A tryptophan sits in a loop just past the end of a helix in our target, a bacterial CsbD-like domain-containing protein. The same surface carries a tyrosine, a leucine and many charged side chains. We mutate a nanobody against this target, always working from the running best. All structures and outcomes are computed, and none is measured.

Target: MDWNRVEGNWKQIKGKVKEQWGKLTDDDLDVIAGKRDQLEGKIQERYGLEKDRAKRDVDDWYGRQQWLD

Starting nanobody: QVQLVESGGGLVQAGGSLRLSCAASGRTGDDLSMGWYRQAPGKQRELVAAIDPVDDTKYGDFVKGRFTISRGNAKNTVYLQMNSLSVEDTAVYYCAASDHIVPLNTEVRPSDFDYWGQGTQVTVSS

Predicted starting complex, target first:
Amino acid sequence: MDWNRVEGNWKQIKGKVKEQWGKLTDDDLDVIAGKRDQLEGKIQERYGLEKDRAKRDVDDWYGRQQWLD
Amino acid sequence: QVQLVESGGGLVQAGGSLRLSCAASGRTGDDLSMGWYRQAPGKQRELVAAIDPVDDTKYGDFVKGRFTISRGNAKNTVYLQMNSLSVEDTAVYYCAASDHIVPLNTEVRPSDFDYWGQGTQVTVSS
């Protein structure tokens, strides 16, 4: 997994993140700023999910992103 | 793997009500994204209702407040309460589920779900 591709392209990718996690606000996307730990934390906050579940959801989402191949 | 078993289908008069159930087994511990689709002969499968792991819901446009999806006390069970049924609601109703969050703020497509039940027939007579 190369999360640097997400971070380096955050302006282009944050829309896809918001589509996947619709409870994230525009302010949340600004706080996240492409950082994986911030994304996981905001998912936990907005969805009320356990840390391990948020990590699995992010891993699954990343694995489905064809442009990361 | 997740296995889905639908129940509650049958014959009902127009204006009547019916409650469908879907039980998921296999994978446990996490709430699944789940939903109901329906398919009438000669038509494409269309979304009836979806529910995400935190119990947010989305409905197909044709539902118009008549149907309600809910999660049971065992969170791997969902229900579809169908009220004010009409002959246009006659179809096979399929339960669907996914291990990941299926986003509800965009189109909820059949390809978003990994697991499908066998379907249960609902027939509405005039």
């Amino acid at each position: 997994m190369d999360w640097n591709r997400v971070e380096g392209n955050w302006k282009q990718i944050k829309g896809k993140v918001k589509e996947q996690w619709g409870k994230l606000t525009d302010d949340d996307l600004d706080v996240i700023a492409g950082k994986r730990d911030q994304l996981e934390g905001k998912i936990q906050e907005r969805y009320g999910l356990e840390k391990d579940r948020a990590k699995r959801d992010v891993d699954d989402w990343y694995g489905r992103q064809q442009w990361l191949d | 793997q997740v296995q889905l078993v639908e129940s509650g289908g049958g014959l009902v008069q127009a204006g009547g009500s019916l409650r469908l159930s879907c039980a998921a087994s296999g994978r446990t511990g996490d709430d699944l994204s789940m939903g109901w689709y329906r398919q009438a002969p000669g038509k494409q499968r269309e979304l009836v209702a979806a529910i995400d792991p935190v119990d947010d819901t989305k409905y197909g446009d044709f539902v118009k407040g008549r149907f309600t999806i809910s999660r049971g006390n065992a969170k791997n069970t969902v229900y579809l309460q169908m009220n004010s049924l009409s002959v246009e609601d006659t179809a096979v109703y399929y339960c669907a589920a996914s291990d990941h969050i299926v986003p509800l703020n965009t189109e909820v497509r059949p390809s978003d779900f990994d697991y499908w039940g066998q379907g249960t027939q609902v027939t509405v007579s005039s």

Numbering is sequential along each chain and follows no antibody scheme. Every mutation is in the binder.

Given D to S at position 31 and D to L at position 52, the binder is predicted to bind worse. The mutations remove negative charges from the binding loops CDR1 and CDR2. Neither this mutant nor the starting design has a reliable placement on the target, so contacts cannot explain the loss.

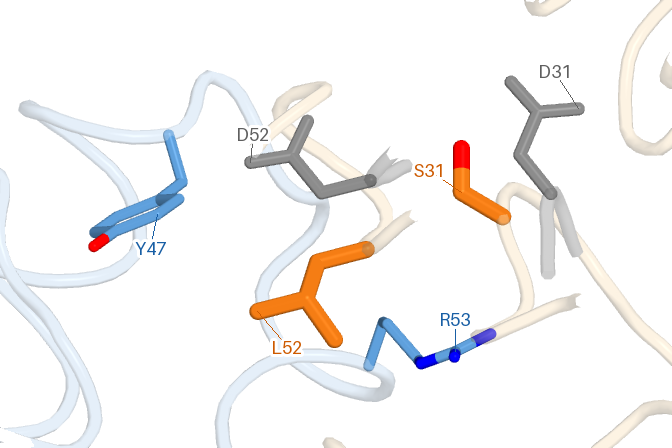
D to S at position 31 and D to L at position 52, with old side chains gray, new ones orange, and target Y47 and R53 blue. Each close-up shows one of several predicted models, with close polar atoms joined by dashes; only those that persist from model to model count as bonds in the text.

For R to S at position 27 with P to E at position 103, the predicted verdict is a loss. CDR1 gives up a positive charge and CDR3 trades a rigid proline for an acid, but the binding mode remains unresolved.

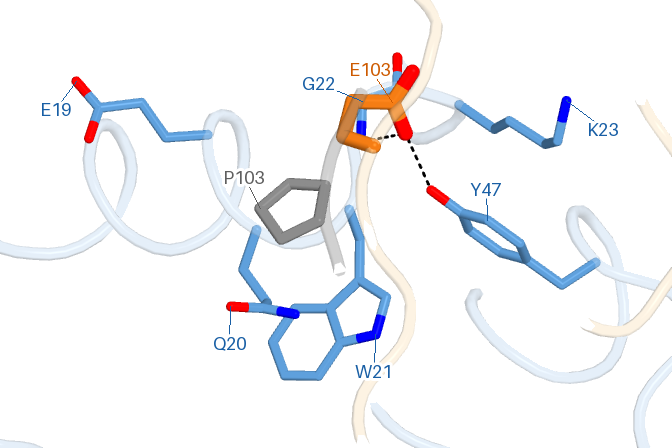
P to E at position 103, with target Q20, W21 and Y47.

Against the running best, a mutant with D to Y at position 31, V to W at position 54, D to Y at position 56 and H to Y at position 100 is predicted to be weaker. Large aromatics often anchor antibody interfaces, yet spreading them over all three loops yields no dependable complex here.

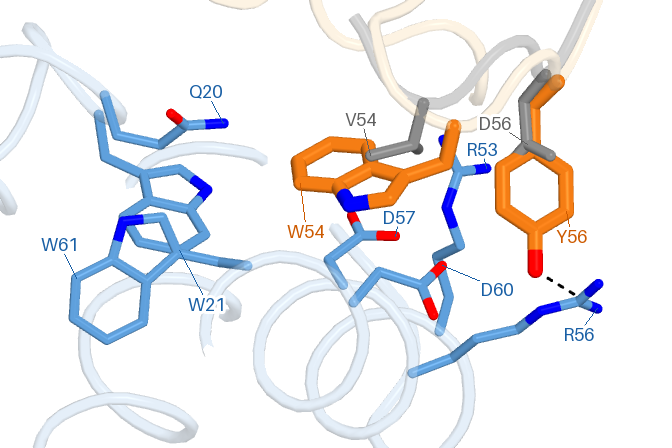
V to W at position 54 and D to Y at position 56, with the old binder overlaid on the new pose near target W21, R53 and W61.

H to F at position 100 is expected to make a worse binder. A more hydrophobic ring in CDR3 does not, by itself, settle the nanobody onto the target.

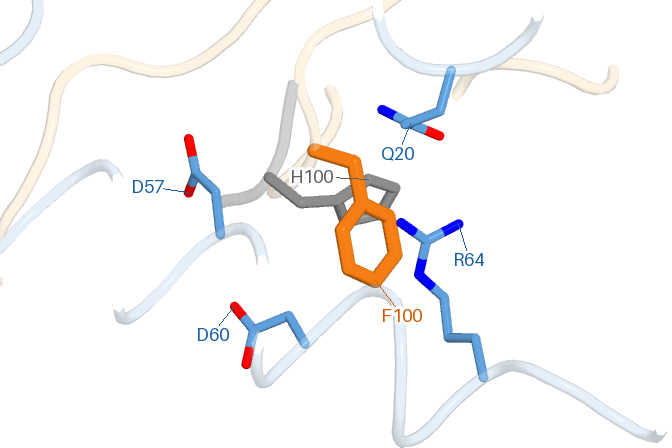
H to F at position 100, with target Q20, D57, D60 and R64.

If the binder receives D to I at position 56 and T to A at position 106, it is expected to bind less well. Two polar side chains become nonpolar, with no trustworthy contacts to interpret. The starting design remains the running best.

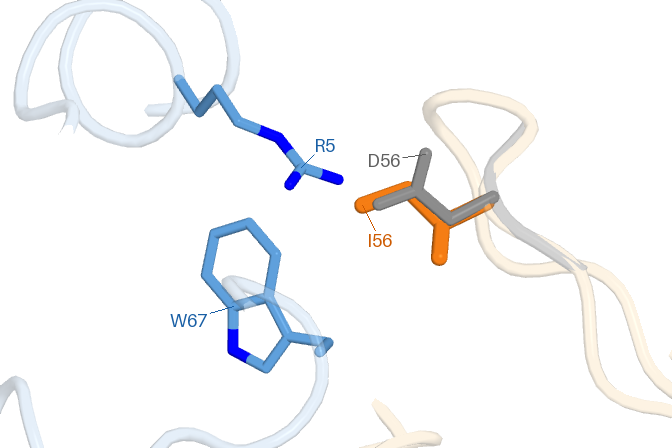
D to I at position 56, with the old binder overlaid on the new pose near target R5 and W67.

Take V to A at position 54, D to R at position 99, H to F at position 100 and I to V at position 101. The predicted verdict is a large gain, and all four are carried forward. A defined interface now appears. In CDR2, A54 rests against target K23 and Y47. In CDR3, R99 makes a backbone hydrogen bond to target R53, while F100 lies across target R56, D57 and D60, all on a helix. Binder V101 meets target W21 and Y47 and forms backbone hydrogen bonds to target Q20 and D57.

Smaller side chains at 54 and 101 may let the loops sit snugly against the target's aromatic rings. No single mutation can take the credit, however, and since F100 alone was unfavorable, its value seems to depend on its companions.

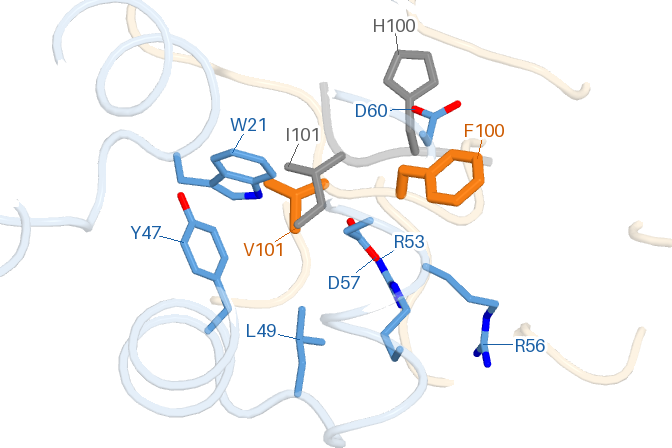
I to V at position 101 and H to F at position 100, with target W21, Y47, R56, D57 and D60.

Compared with this new running best, D to E at position 31, P to L at position 53, A to S at position 54 and R to L at position 99 give far weaker predicted binding. Beforehand, binder D31 and R99 both form backbone hydrogen bonds to target R53, binder P53 touches target L49, and binder A54 meets target K23 and Y47. Afterward the placement is uncertain. Added bulk or polarity in CDR2 could be responsible, but so could the other mutations.

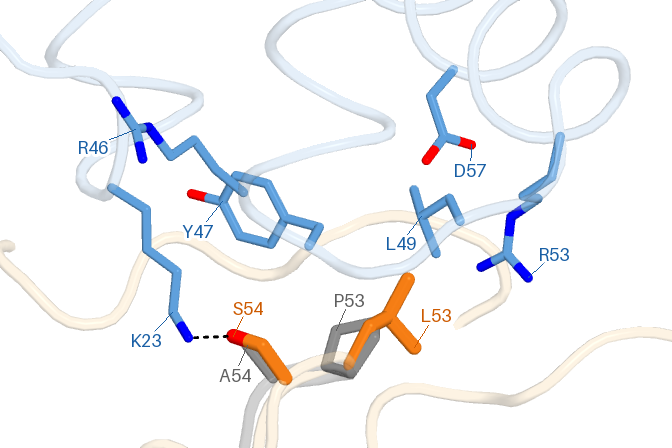
A to S at position 54 and P to L at position 53, with target K23, Y47 and L49.

N to K at position 105 is predicted to make a better binder, and it is kept. The CDR3 asparagine hydrogen-bonds to the backbone of target K18 and leans on target E19. Lysine instead lies against target G22 and bonds to its backbone. Its longer, flexible side chain may reach this loop more comfortably, and glycine leaves the backbone accessible.

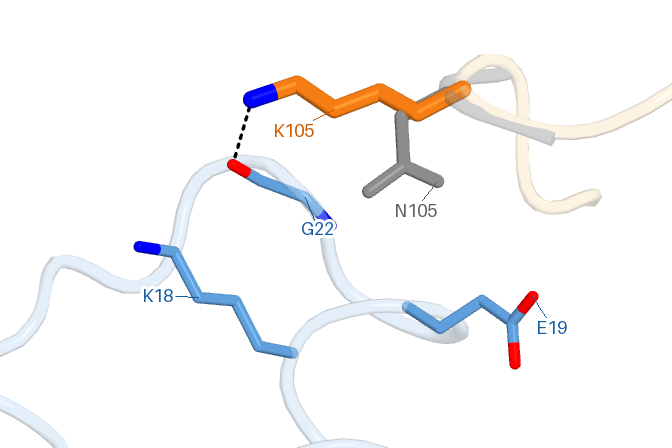
N to K at position 105, with target K18, E19 and G22.

With D to E at position 56 and R to Y at position 99, the binder is expected to bind far worse. In the running best, binder D56 presses against target K23 in a salt bridge, and binder R99 has its backbone bond to target R53. The mutant has no clear binding mode. Glutamate preserves charge but changes reach, while tyrosine might disturb CDR3; the effects cannot be separated.

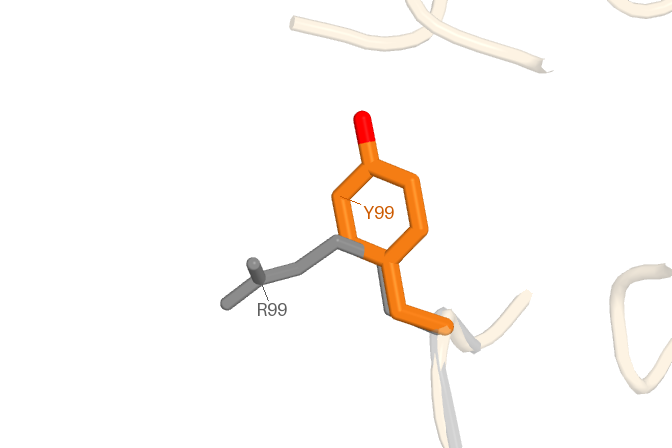
R to Y at position 99, with no target residue near enough to draw.

For D to S at position 56 with T to V at position 106, the computed verdict is a large loss. Binder T106 had touched target E19, and serine cannot replace the salt bridge to target K23. The missing charge is a plausible reason why the complex is no longer well defined.

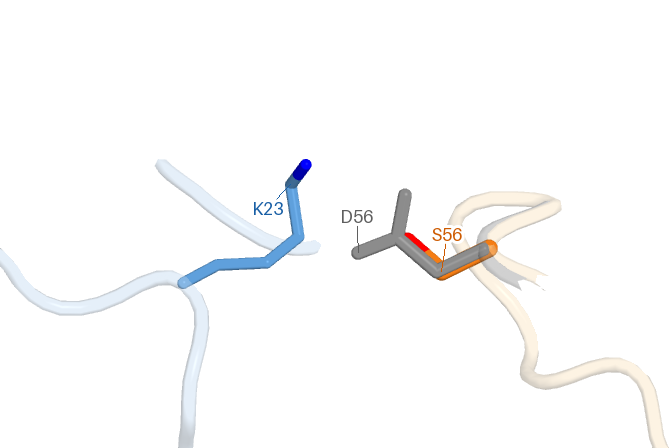
D to S at position 56, with the mutant overlaid on the earlier pose beside target K23.

Relative to the running best, D to E at position 30, D to G at position 31, D to L at position 56 and F to L at position 100 leave modelled binding far weaker. All four original residues engage the target: D30 and D56 through salt bridges to target R56 and K23 respectively, D31 through its backbone, and F100 through packing on the helix. No reliable placement survives, and the blame cannot be divided.

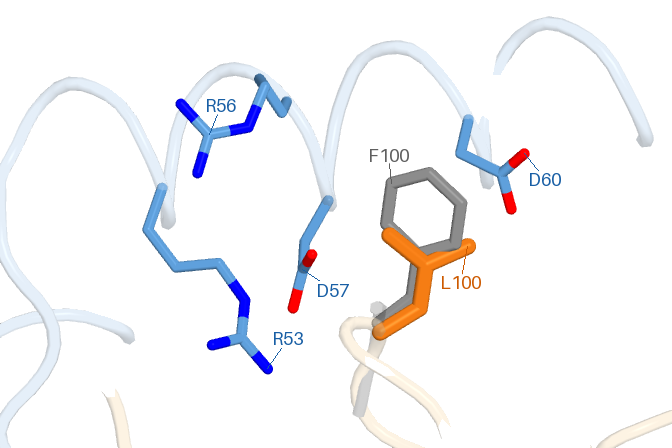
F to L at position 100, with target R53, R56, D57 and D60.

A to V at position 54, R to D at position 99, V to I at position 101 and P to G at position 103 are expected to make a far worse binder. Three mutations restore starting residues at the interface, and the fourth replaces a proline resting on target Q20 with flexible glycine. The binding mode becomes uncertain again, perhaps through crowding and a looser CDR3.

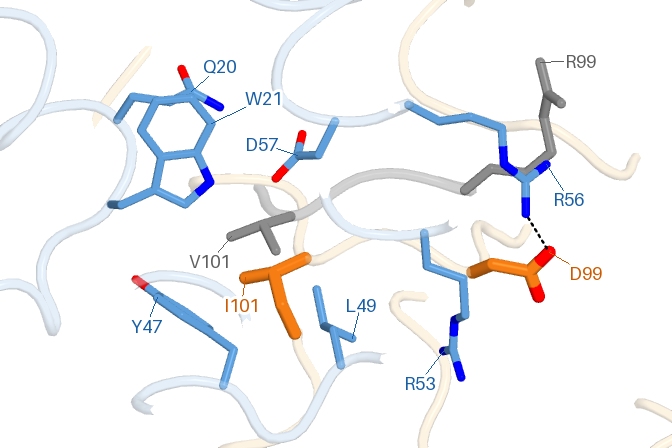
V to I at position 101 and R to D at position 99, with target W21, Y47, R53 and D57.

Given T to V at position 106 and D to Y at position 112, the binder is predicted to bind better, and both CDR3 mutations are carried forward. Valine, similar in shape to threonine, keeps the contact with target E19. Neither residue at 112 touches the target consistently, and binder P53 loses its packing against target L49, so the contacts do not explain the gain. That V106 is tolerated here does suggest that S56 drove the loss when those two were paired.

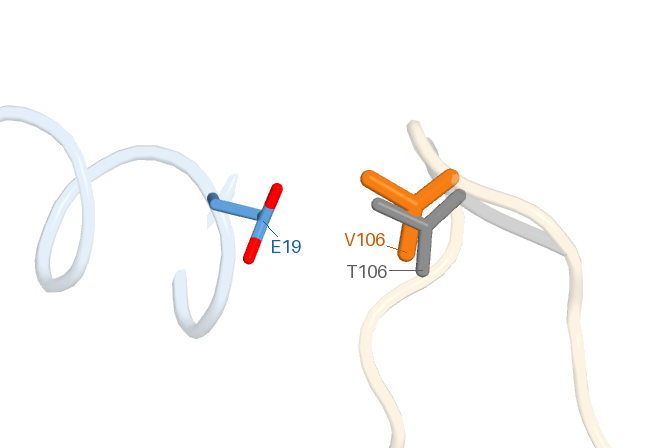
T to V at position 106, with target E19.

Consider P to V at position 53, A to V at position 54, F to H at position 100 and V to I at position 101. The predicted verdict is a large loss. Position 53 only grazes the target either way. Binder V54 keeps target Y47 but loses K23, and binder H100 retains only target D57. Binder I101 adds packing against target L49 and D57 but loses its backbone bond to the latter. A new salt bridge from binder D30 to target R53 evidently does not compensate.

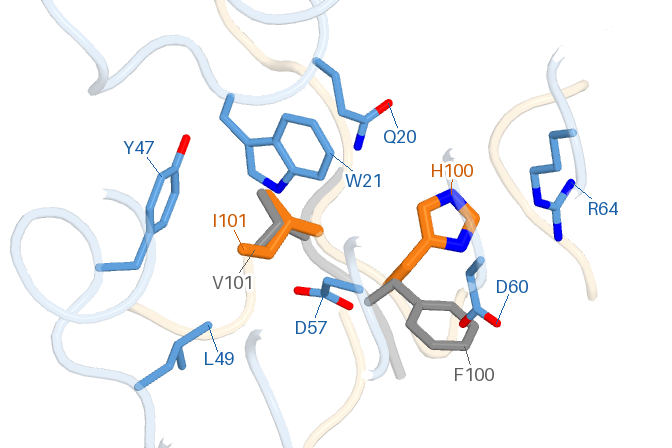
V to I at position 101 and F to H at position 100, with target Q20, W21, Y47, L49 and D57.

Against the running best, F to V at position 100 is predicted to be weaker. Valine still touches target D57 and D60 but no longer reaches target R56, which now lies close to the like-charged binder R99. The broad phenyl ring probably covers this helix better than a short branched side chain can.

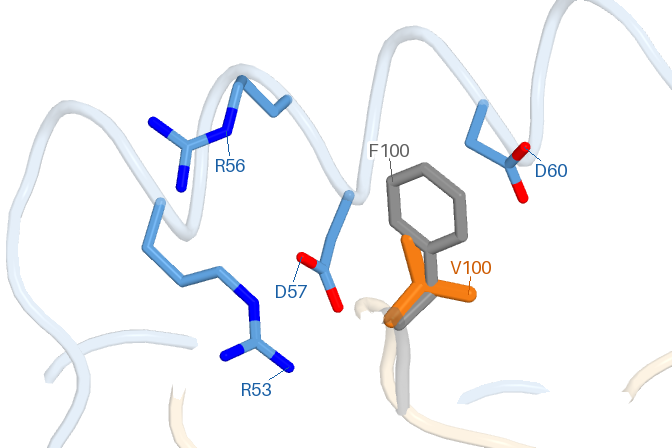
F to V at position 100, with target R53, R56, D57 and D60.

F to H at position 100 with V to I at position 101 is expected to make a far worse binder. Histidine keeps only target D60. Isoleucine preserves valine's contacts and adds packing against target L49 and D57, while binder D30 gains contact with target R53. Extra contacts need not mean a better fit: the lost phenyl ring may outweigh them, or isoleucine may crowd the site.

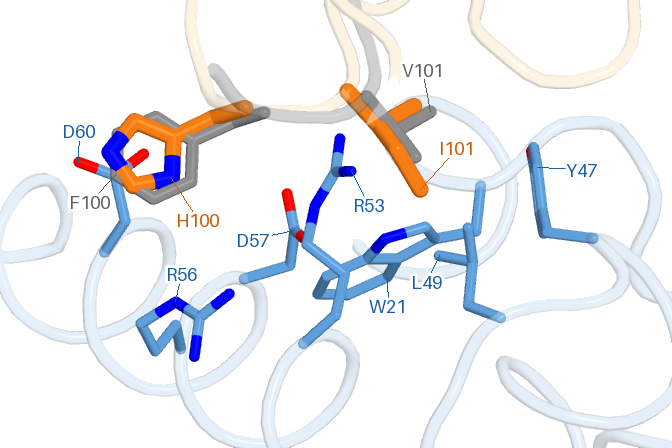
V to I at position 101 and F to H at position 100, with target W21, Y47, L49, D57 and D60.

The best design overall carries A54, R99, F100, V101, K105, V106 and Y112. Its modelled interface is confident, and it is predicted to bind far better than the starting nanobody.

Final nanobody: QVQLVESGGGLVQAGGSLRLSCAASGRTGDDLSMGWYRQAPGKQRELVAAIDPADDTKYGDFVKGRFTISRGNAKNTVYLQMNSLSVEDTAVYYCAASRFVVPLKVEVRPSYFDYWGQGTQVTVSS

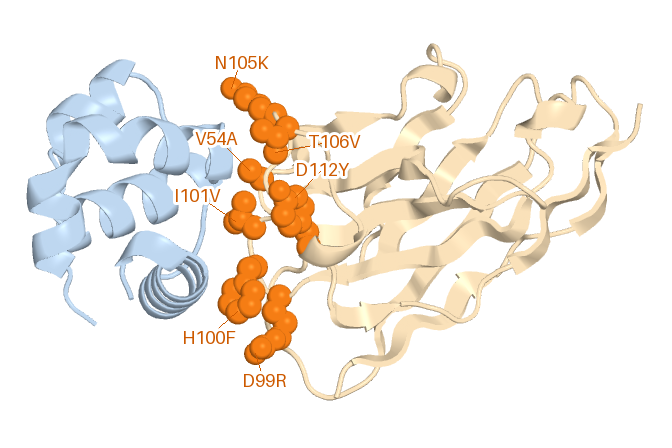
The final complex, with the target pale blue, the binder pale orange and side chains that differ from the start as orange spheres.

For this target, the predictions favor an interface centered on CDR3, with phenylalanine at 100 across the charged helix and a compact valine at 101 against target W21 and Y47. Around these, they favor a small alanine at 54, lysine at 105 reaching the backbone of target G22, and aspartates at 30 and 56 paired with target R56 and K23. Backbone hydrogen bonds from binder positions 31, 99 and 101, and packing by binder P103 and V106, complete the interface.

The predictions argue against scattering large aromatics over the loops, shrinking F100 or making it polar, enlarging 54 and 101, or replacing binder D56. Only positions 100 and 105 were tested singly, so the other preferences are inferences from combined mutations and modelled contacts.